# Shaping a minibinder for a VOC family protein

The target is a VOC family protein from the Bacteroidota/Chlorobiota group.

Target sequence, possibly one domain of the protein: MAKVVHFEIPAEDPKRAVEFFSTVFGWKFNRWGENNDYYLTESGPKEEPGIEGAIMKWNHPDQPIVNTIQVEDIESTLKLIEENGGEIVVPLQTIPGVGKHCYFKDPSGFLHGAMEPEME

Starting binder sequence: MEKLSKEEFRVFMSLVLYIMVFHKDESEEEKEEAFFEAAKNLGFSEEQIKKFFENFKRVLEALQ

Structure prediction before any mutation:
């Protein structure tokens, strides 16, 4: 069963967003560098349910929250997406050391990611 | 494409998505400018921006 493995939350003021999720939900973050407005959540213990994600400064106020689904066979998944009313927005990209990734719209027009990790 | 760390990958793909959604019908040159400005807006170093930008050019080449 494919599952969501990552989320992206855009924010006008990512420092305030980080403060909110930290205060209310206890989320912890690693920043890429001291001056970056891109924050990755820290992984919790493997025994705890949940996924990790990112909060980042938006470049457009209409940027949506995006979840990324991990699949076993991304090429077959792309065909199913298109056959079932989806639209590929960012075509499949192969990233050495990470895997393959795309973004698509579902039939309702919402954006999602899909990826197949590189075998370790 | 130049190799990216897992963290760099997340940033890079987020930037690519922004361009493909909000700059979809713009010229290649306009998309490149928008990509560069978006990476600067996130506060990355000049070196990191150049790496993301070179990979973005390859994405655009593959779409033609």
């Amino acid at each position: 069963m494919a599952k969501v493995v990552h989320f992206e939350i855009p924010a006008e003021d990512p420092k305030r967003a980080v403060e909110f999720f930290s205060t209310v939900f206890g989320w912890k973050f690693n920043r890429w560098g001291e001056n970056n407005d891109y924050y990755l959540t820290e992984s919790g213990p493997k025994e705890e349910p949940g996924i990790e994600g990112a909060i980042m400064k938006w470049n457009h106020p209409d940027q949506p929250i995006v979840n990324t689904i991990q699949v076993e066979d991304i090429e077959s998944t792309l065909k199913l997406i298109e056959e079932n009313g989806g639209e590929i927005v960012v075509p499949l990209q192969t990233i050495p050391g990470v895997g393959k990734h795309c973004y698509f719209k579902d039939p309702s027009g919402f954006l999602h990611g899909a990826m197949e990790p590189e075998m370790e | 494409m130049e190799k990216l760390s897992k963290e760099e990958f997340r940033v890079f793909m987020s930037l690519v998505l922004y361009i493909m959604v909000f700059h979809k019908d713009e010229s290649e040159e306009e998309k490149e400018e928008a990509f560069f400005e978006a990476a600067k807006n996130l506060g990355f170093s000049e070196e990191q921006i150049k790496k993301f930008f070179e990979n973005f050019k390859r994405v655009l080449e593959a779409l033609q």

Every structure here is a computed model, and every verdict on binding is a prediction drawn from it, not a measurement.

## The start of the first helix

Trial 1 makes the change V11P in the starting binder, the initial template. V11 sits early in the first helix, against target W32 and Y38. The variant is a better predicted binder and becomes the template.

Proline keeps both aromatic neighbors. Binder M13 now reaches target I95, binder L42 meets target M56, and binder S14 hydrogen-bonds to target E8, while the binder's backbone loses hydrogen bonds to target Y38 and N36. Proline is often tolerated in a helix's first turn, and its rigidity may help seat this helix.

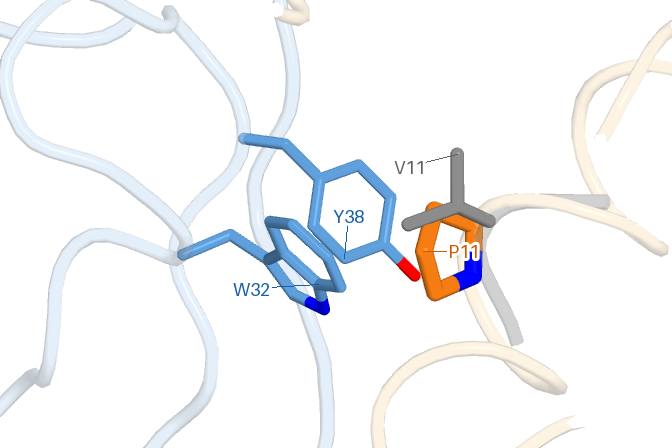
V11P beside target W32 and Y38, with the old side chain in gray, the new one in orange and target residues in blue. Each close-up shows one of several predicted models, with close polar atoms joined by dashes; the discussion ignores those that don't recur across predictions.

Trial 2 tests R10F, replacing an arginine that lies against target H6 and L40. The change is computed to be unfavorable and is dropped. Phenylalanine keeps target H6 and trades L40 for T68 and M115. Binder P11 loses target W32, and the new contacts of binder S14 and L42 disappear, although others form. Fitting a rigid ring here may shift the helix into a less suitable position.

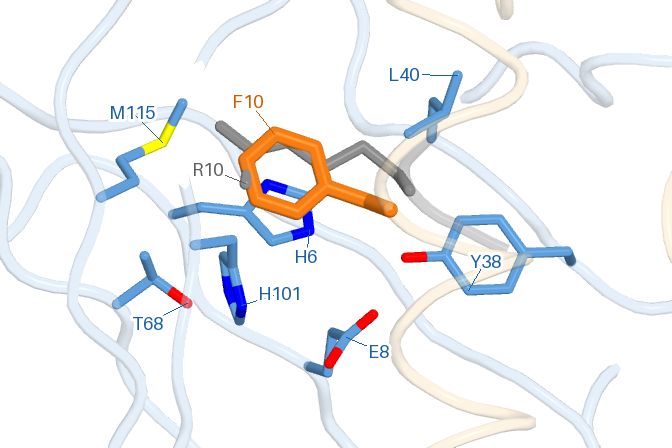
R10F among target residues including H6, L40, T68 and M115.

In trial 3, E8D shortens a binder glutamate that rests on target W32. This is predicted to be neutral, so the template stays. Aspartate only grazes the tryptophan, suggesting that the contact contributes little. The hydrogen bond from binder S14 to target E8 also goes without evident cost, though gains elsewhere may compensate.

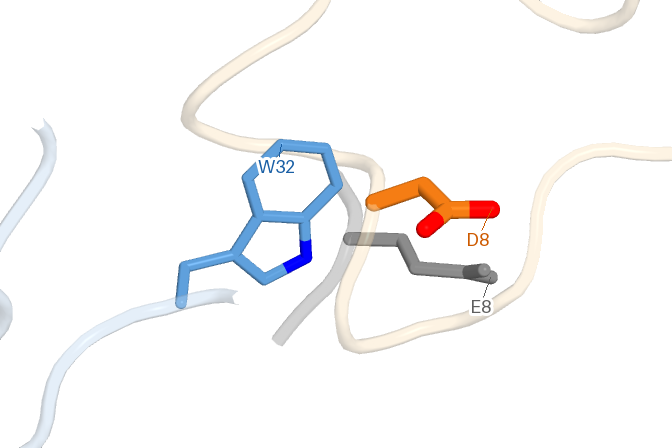
The binder change E8D next to target W32.

## The helical face and its neighbors

Trial 4 combines F9L/A38V/V59I. Binder F9 nestles among target I95, V98, H101 and M115, binder A38 brushes target N59, and binder V59 touches target Q93. The result is a far poorer predicted binder and is discarded. Modeling yields no reliable bound arrangement, so there are no new contacts to interpret, and this trial alone cannot single out a cause.

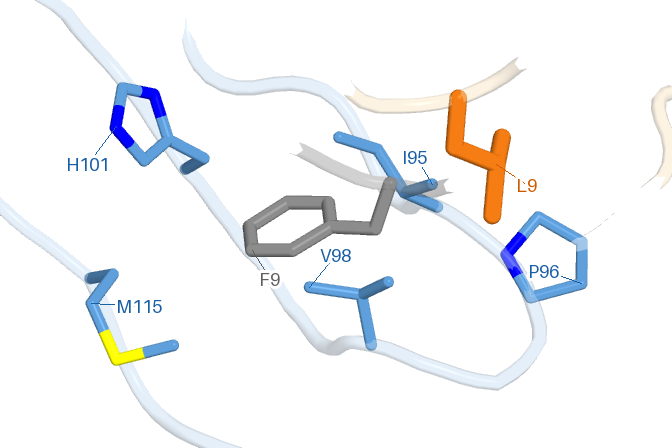
F9L, one of the changes in trial 4, with target I95, P96, V98, H101 and M115.

Trial 5 introduces V16W/L17E/N41T. Binder V16 contacts target V90, and binder L17 lies on target Y103 and L111. In the second helix, binder N41 leans on target K57 and hydrogen-bonds to target N59 and the W58 backbone. The set is predicted to be strongly deleterious and is not kept.

Again the binder cannot be placed with confidence. Crowding by tryptophan, a charge on a hydrophobic patch and lost hydrogen bonds are all plausible causes, but they cannot be separated here.

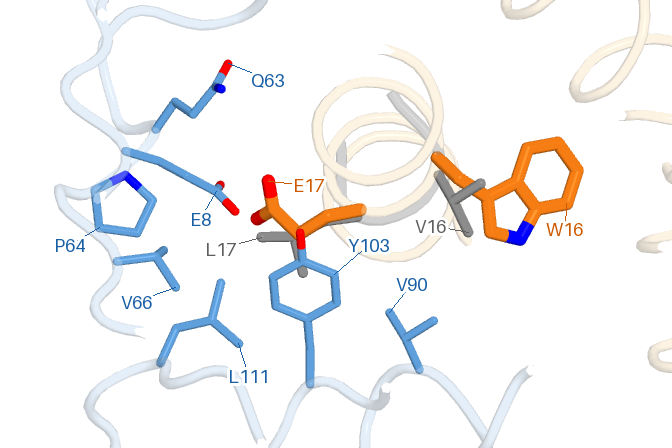
L17E and V16W with target residues including V90, Y103 and L111.

Trial 6 applies F9M/L42M/Q48L. Binder F9 occupies the target's I95, V98, H101 and M115 pocket, and binder Q48 touches target W32. Binder L42 contacts target M56 and K57 and makes a backbone-to-backbone hydrogen bond with target D37. The combination is computed to be unfavorable, leaving the template as it is.

Of the pocket residues, binder M9 retains only I95. Binder M42 keeps the backbone bond and exchanges target K57 for Y38, while binder L48 stays on target W32. The emptier pocket is a reasonable suspect, but testing that requires single changes.

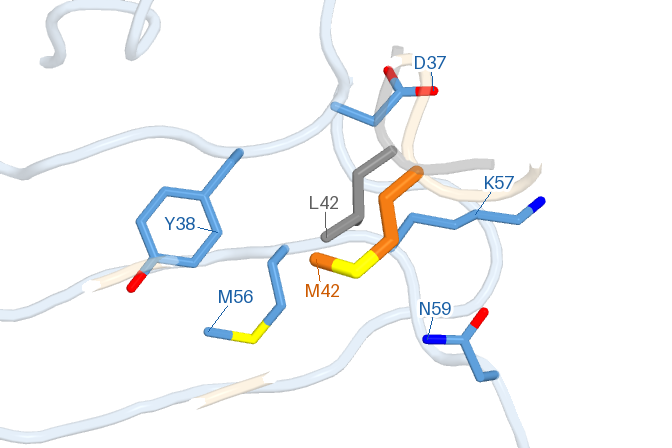
L42M, one of the changes in trial 6, with target D37, Y38, M56, K57 and N59.

Trial 7 makes F9L alone, replacing the ring that touches target I95, V98, H101 and M115. This variant is a much poorer predicted binder, so F9 stays. Leucine holds on to target I95 and V98 but loses H101 and M115. Hydrophobicity alone seems insufficient without the ring's reach and flat surface. This change could account for much of the loss in trial 4, although that does not clear its companions.

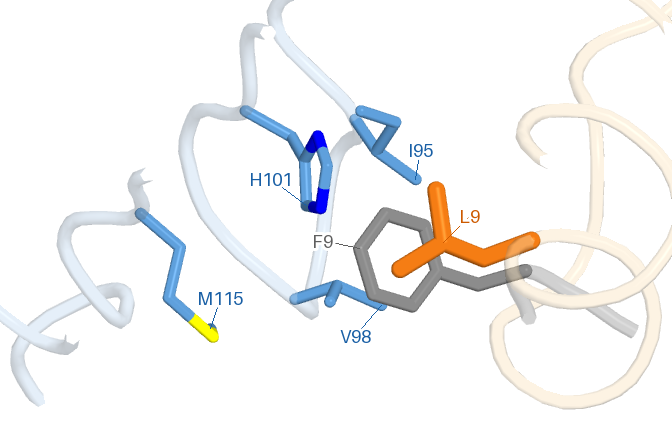
F9L with target I95, V98, H101 and M115.

Trial 8 tries F9M alone in the same pocket. It is predicted to be deleterious, though less severely than F9L, and is also set aside. Methionine likewise touches only target I95 and V98, supporting the idea that the ring's contacts with H101 and M115 matter. Its flexibility may soften the loss, but the pocket contacts do not explain the difference from leucine.

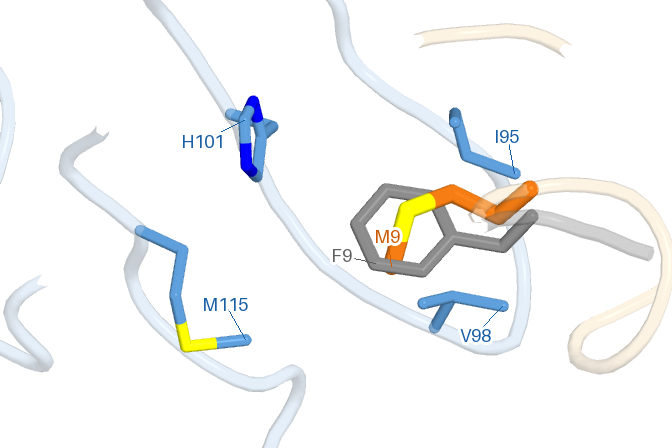
F9M with target I95, V98, H101 and M115.

## The loops and adjoining helix ends

Trial 9 isolates L42M at the end of the second helix, where leucine touches target M56 and K57 and pairs with the D37 backbone. The predicted effect is neutral, and the template keeps leucine. Methionine preserves the backbone bond and the M56 contact while swapping target K57 for Y38, apparently an even trade. With trial 8, this points to F9M as the main liability in trial 6.

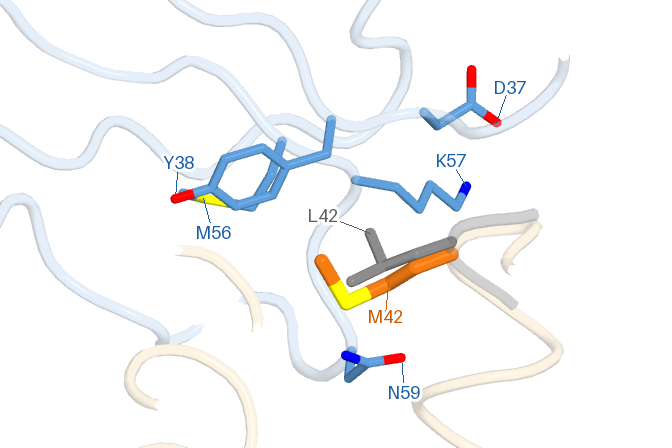
L42M with target D37, Y38, M56, K57 and N59.

Trial 10 places K6M in the loop before the first helix, where lysine only skims target G97 and V98. The variant is neither a better nor a poorer predicted binder and is not adopted. Methionine settles against target V98, binder K3 reaches target G97, and the backbones of binder L4 and target P96 form a hydrogen bond. Added contacts need not bring a benefit, perhaps because these lie at a flexible edge of the interface.

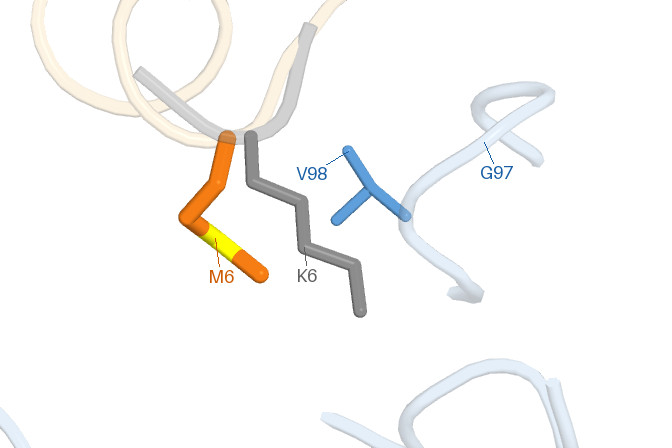
K6M beside target G97 and V98.

Trial 11 makes L42W/G43N/F44L, where the second helix runs into a loop. Binder L42 contacts target D37, M56 and K57, binder G43 hardly reaches target N35 and N36, and binder F44 lies on target W32 and Y38. Together the changes are computed to be favorable, and all three join P11 in the template.

Binder W42 keeps the backbone bond to target D37, covers target Y38 and M56, and hydrogen-bonds to the target K57 backbone. Binder N43 adds a hydrogen bond to target D37, and binder L44 touches target W32 and N36. Nearby, binder N41 gains a hydrogen bond to target K57, and binder F52 meets target W32. Tryptophan offers both a broad surface and a hydrogen-bond donor, and the smaller leucine may make room for it, but the credit belongs to the set.

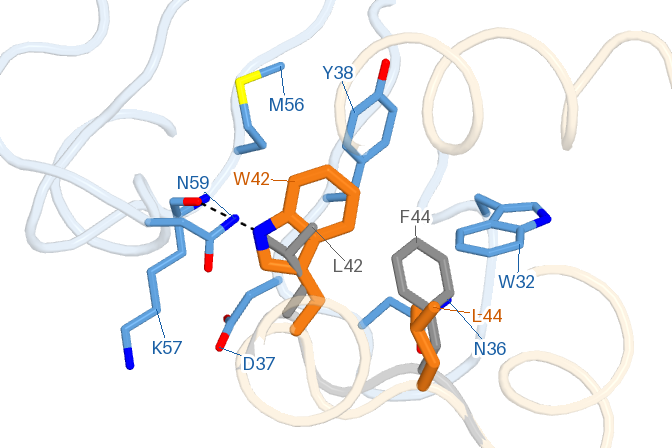
L42W and F44L with target residues including W32, N36, D37, Y38, M56 and K57.

## Positions outside the contact surface

Trial 12 tests I19V, at a first-helix position with no consistent target contact. The change is predicted to be neutral and is not carried forward. Valine also stays clear of the target. Binder Y18 picks up target H60 and binder A38 picks up target N59, but these adjustments appear to matter little.

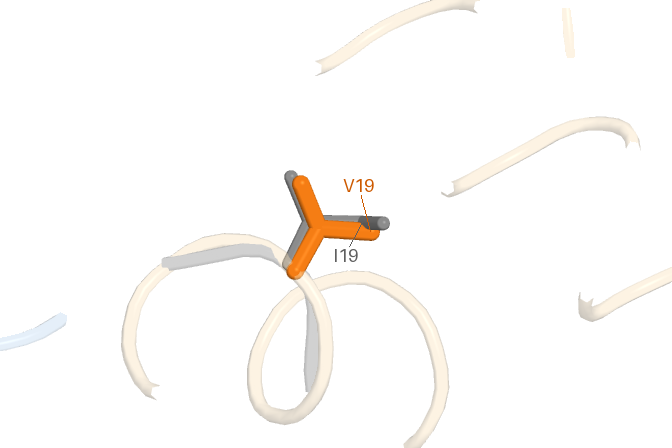
I19V, with no target residue near enough to be drawn.

In trial 13, E32I replaces a second-helix glutamate that also has no lasting contact with the target. Predicted binding is about the same, and the template stands. Isoleucine finds no target partner either, which probably explains why trading a charge for a hydrophobic group does so little. Among a few shifts elsewhere, binder M13 loses target I95.

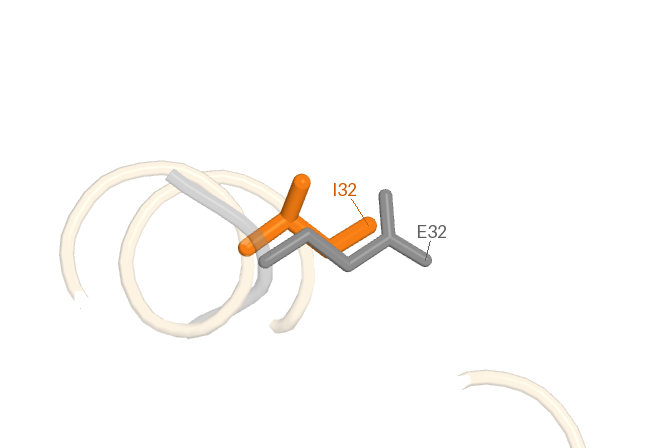
E32I, with no target residue in drawing range.

## Around the target's loop at N59

Trial 14 combines R10F/W42E/L63M. Binder R10 touches target H6, and binder L63 touches target P91. Binder W42 lies over target Y38 and M56 and bonds to the backbones of target D37 and K57. The set is computed to be strongly unfavorable and is rejected.

Binder E42 keeps the D37 bond and gains one to target N59, but gives up the packing and the K57 bond. Binder F10 contacts target H6 and T68, binder M63 stays on target P91, and binder F9 loses target M115. Uncovering the hydrophobic patch at position 42 is probably costly, yet R10F is unfavorable alone on the earlier template, so W42E cannot take all the blame.

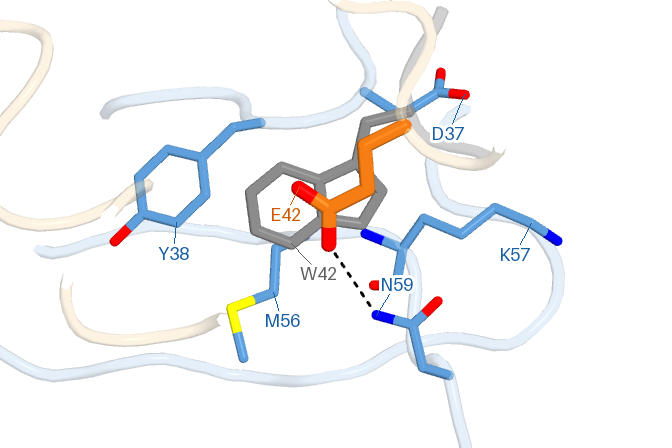
W42E, one of the changes in trial 14, with target D37, Y38, M56, K57 and N59.

Trial 15 makes N41Q, lengthening an asparagine that rests on target K57 and hydrogen-bonds to K57, N59 and the W58 backbone. This gives a poorer predicted binder, and N41 is retained. Glutamine keeps only the bond to target N59. The amide group is the same, but an extra methylene likely carries it past the spot where it can serve several partners.

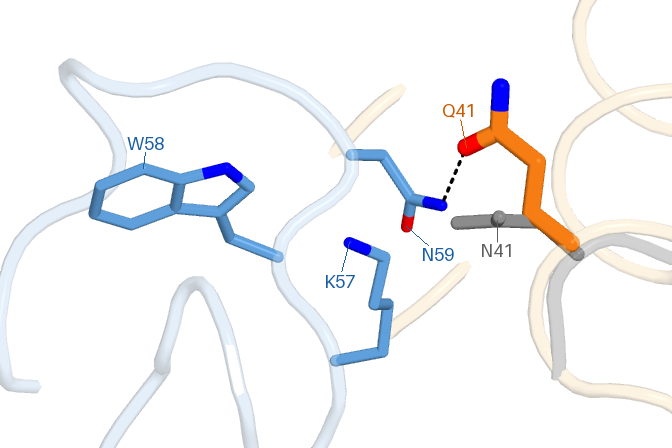
N41Q beside target K57, W58 and N59.

Trial 16 introduces Y18M in the first helix, where tyrosine lies against target N59. The change is predicted to be deleterious, so tyrosine remains. Methionine touches target Q63 instead, and binder M13 loses target I95. Because that second loss also occurs in the neutral trial 13, removing the ring from N59 is the likelier cause.

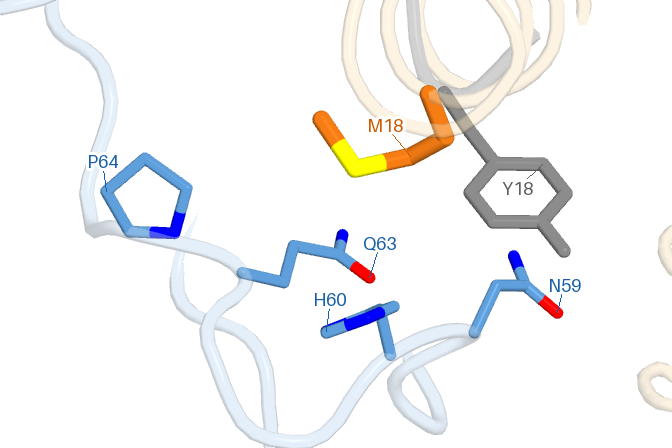
Y18M with target N59, H60, Q63 and P64.

## The whole interface

The best design is the template from trial 11, carrying V11P/L42W/G43N/F44L. It is a far better predicted binder than the starting design, and its interface is modeled with confidence.

Final binder sequence: MEKLSKEEFRPFMSLVLYIMVFHKDESEEEKEEAFFEAAKNWNLSEEQIKKFFENFKRVLEALQ

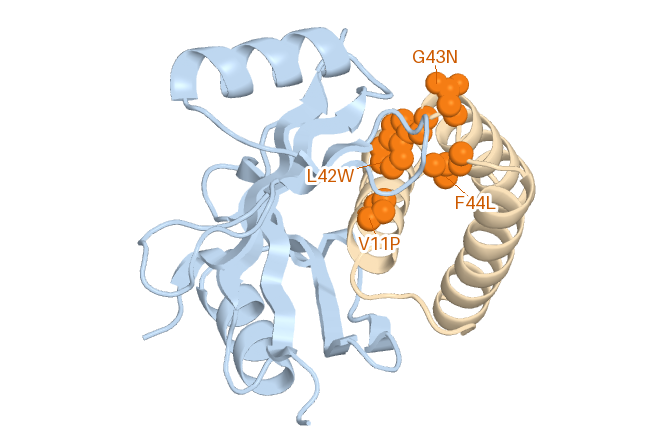
The final complex, with the target in pale blue, the binder in pale orange and the side chains that differ from the start as orange spheres.

Along the binder's first helix, the predictions favor phenylalanine at position 9 to span target I95, V98, H101 and M115. They also prefer arginine to phenylalanine at 10, proline to valine at 11, and tyrosine to methionine at 18. Binder V16 and L17 supply hydrophobic contacts to target V90, Y103 and L111, though the evidence for keeping them comes only from a combined change.

At the end of the second helix, the predictions favor asparagine at 41, whose short amide fits the target's K57 to N59 segment. They favor binder W42, N43 and L44 as a group, pairing hydrophobic cover of target W32, Y38 and M56 with hydrogen bonds to target D37 and K57.

The predictions argue against leucine or methionine at binder position 9 and a longer amide at 41. Less certainly, they argue against acidic side chains at 17 or 42 and extra bulk at 16. The changes tried at binder positions 6, 8, 19 and 32, on the rim or away from the target, bring no predicted gain.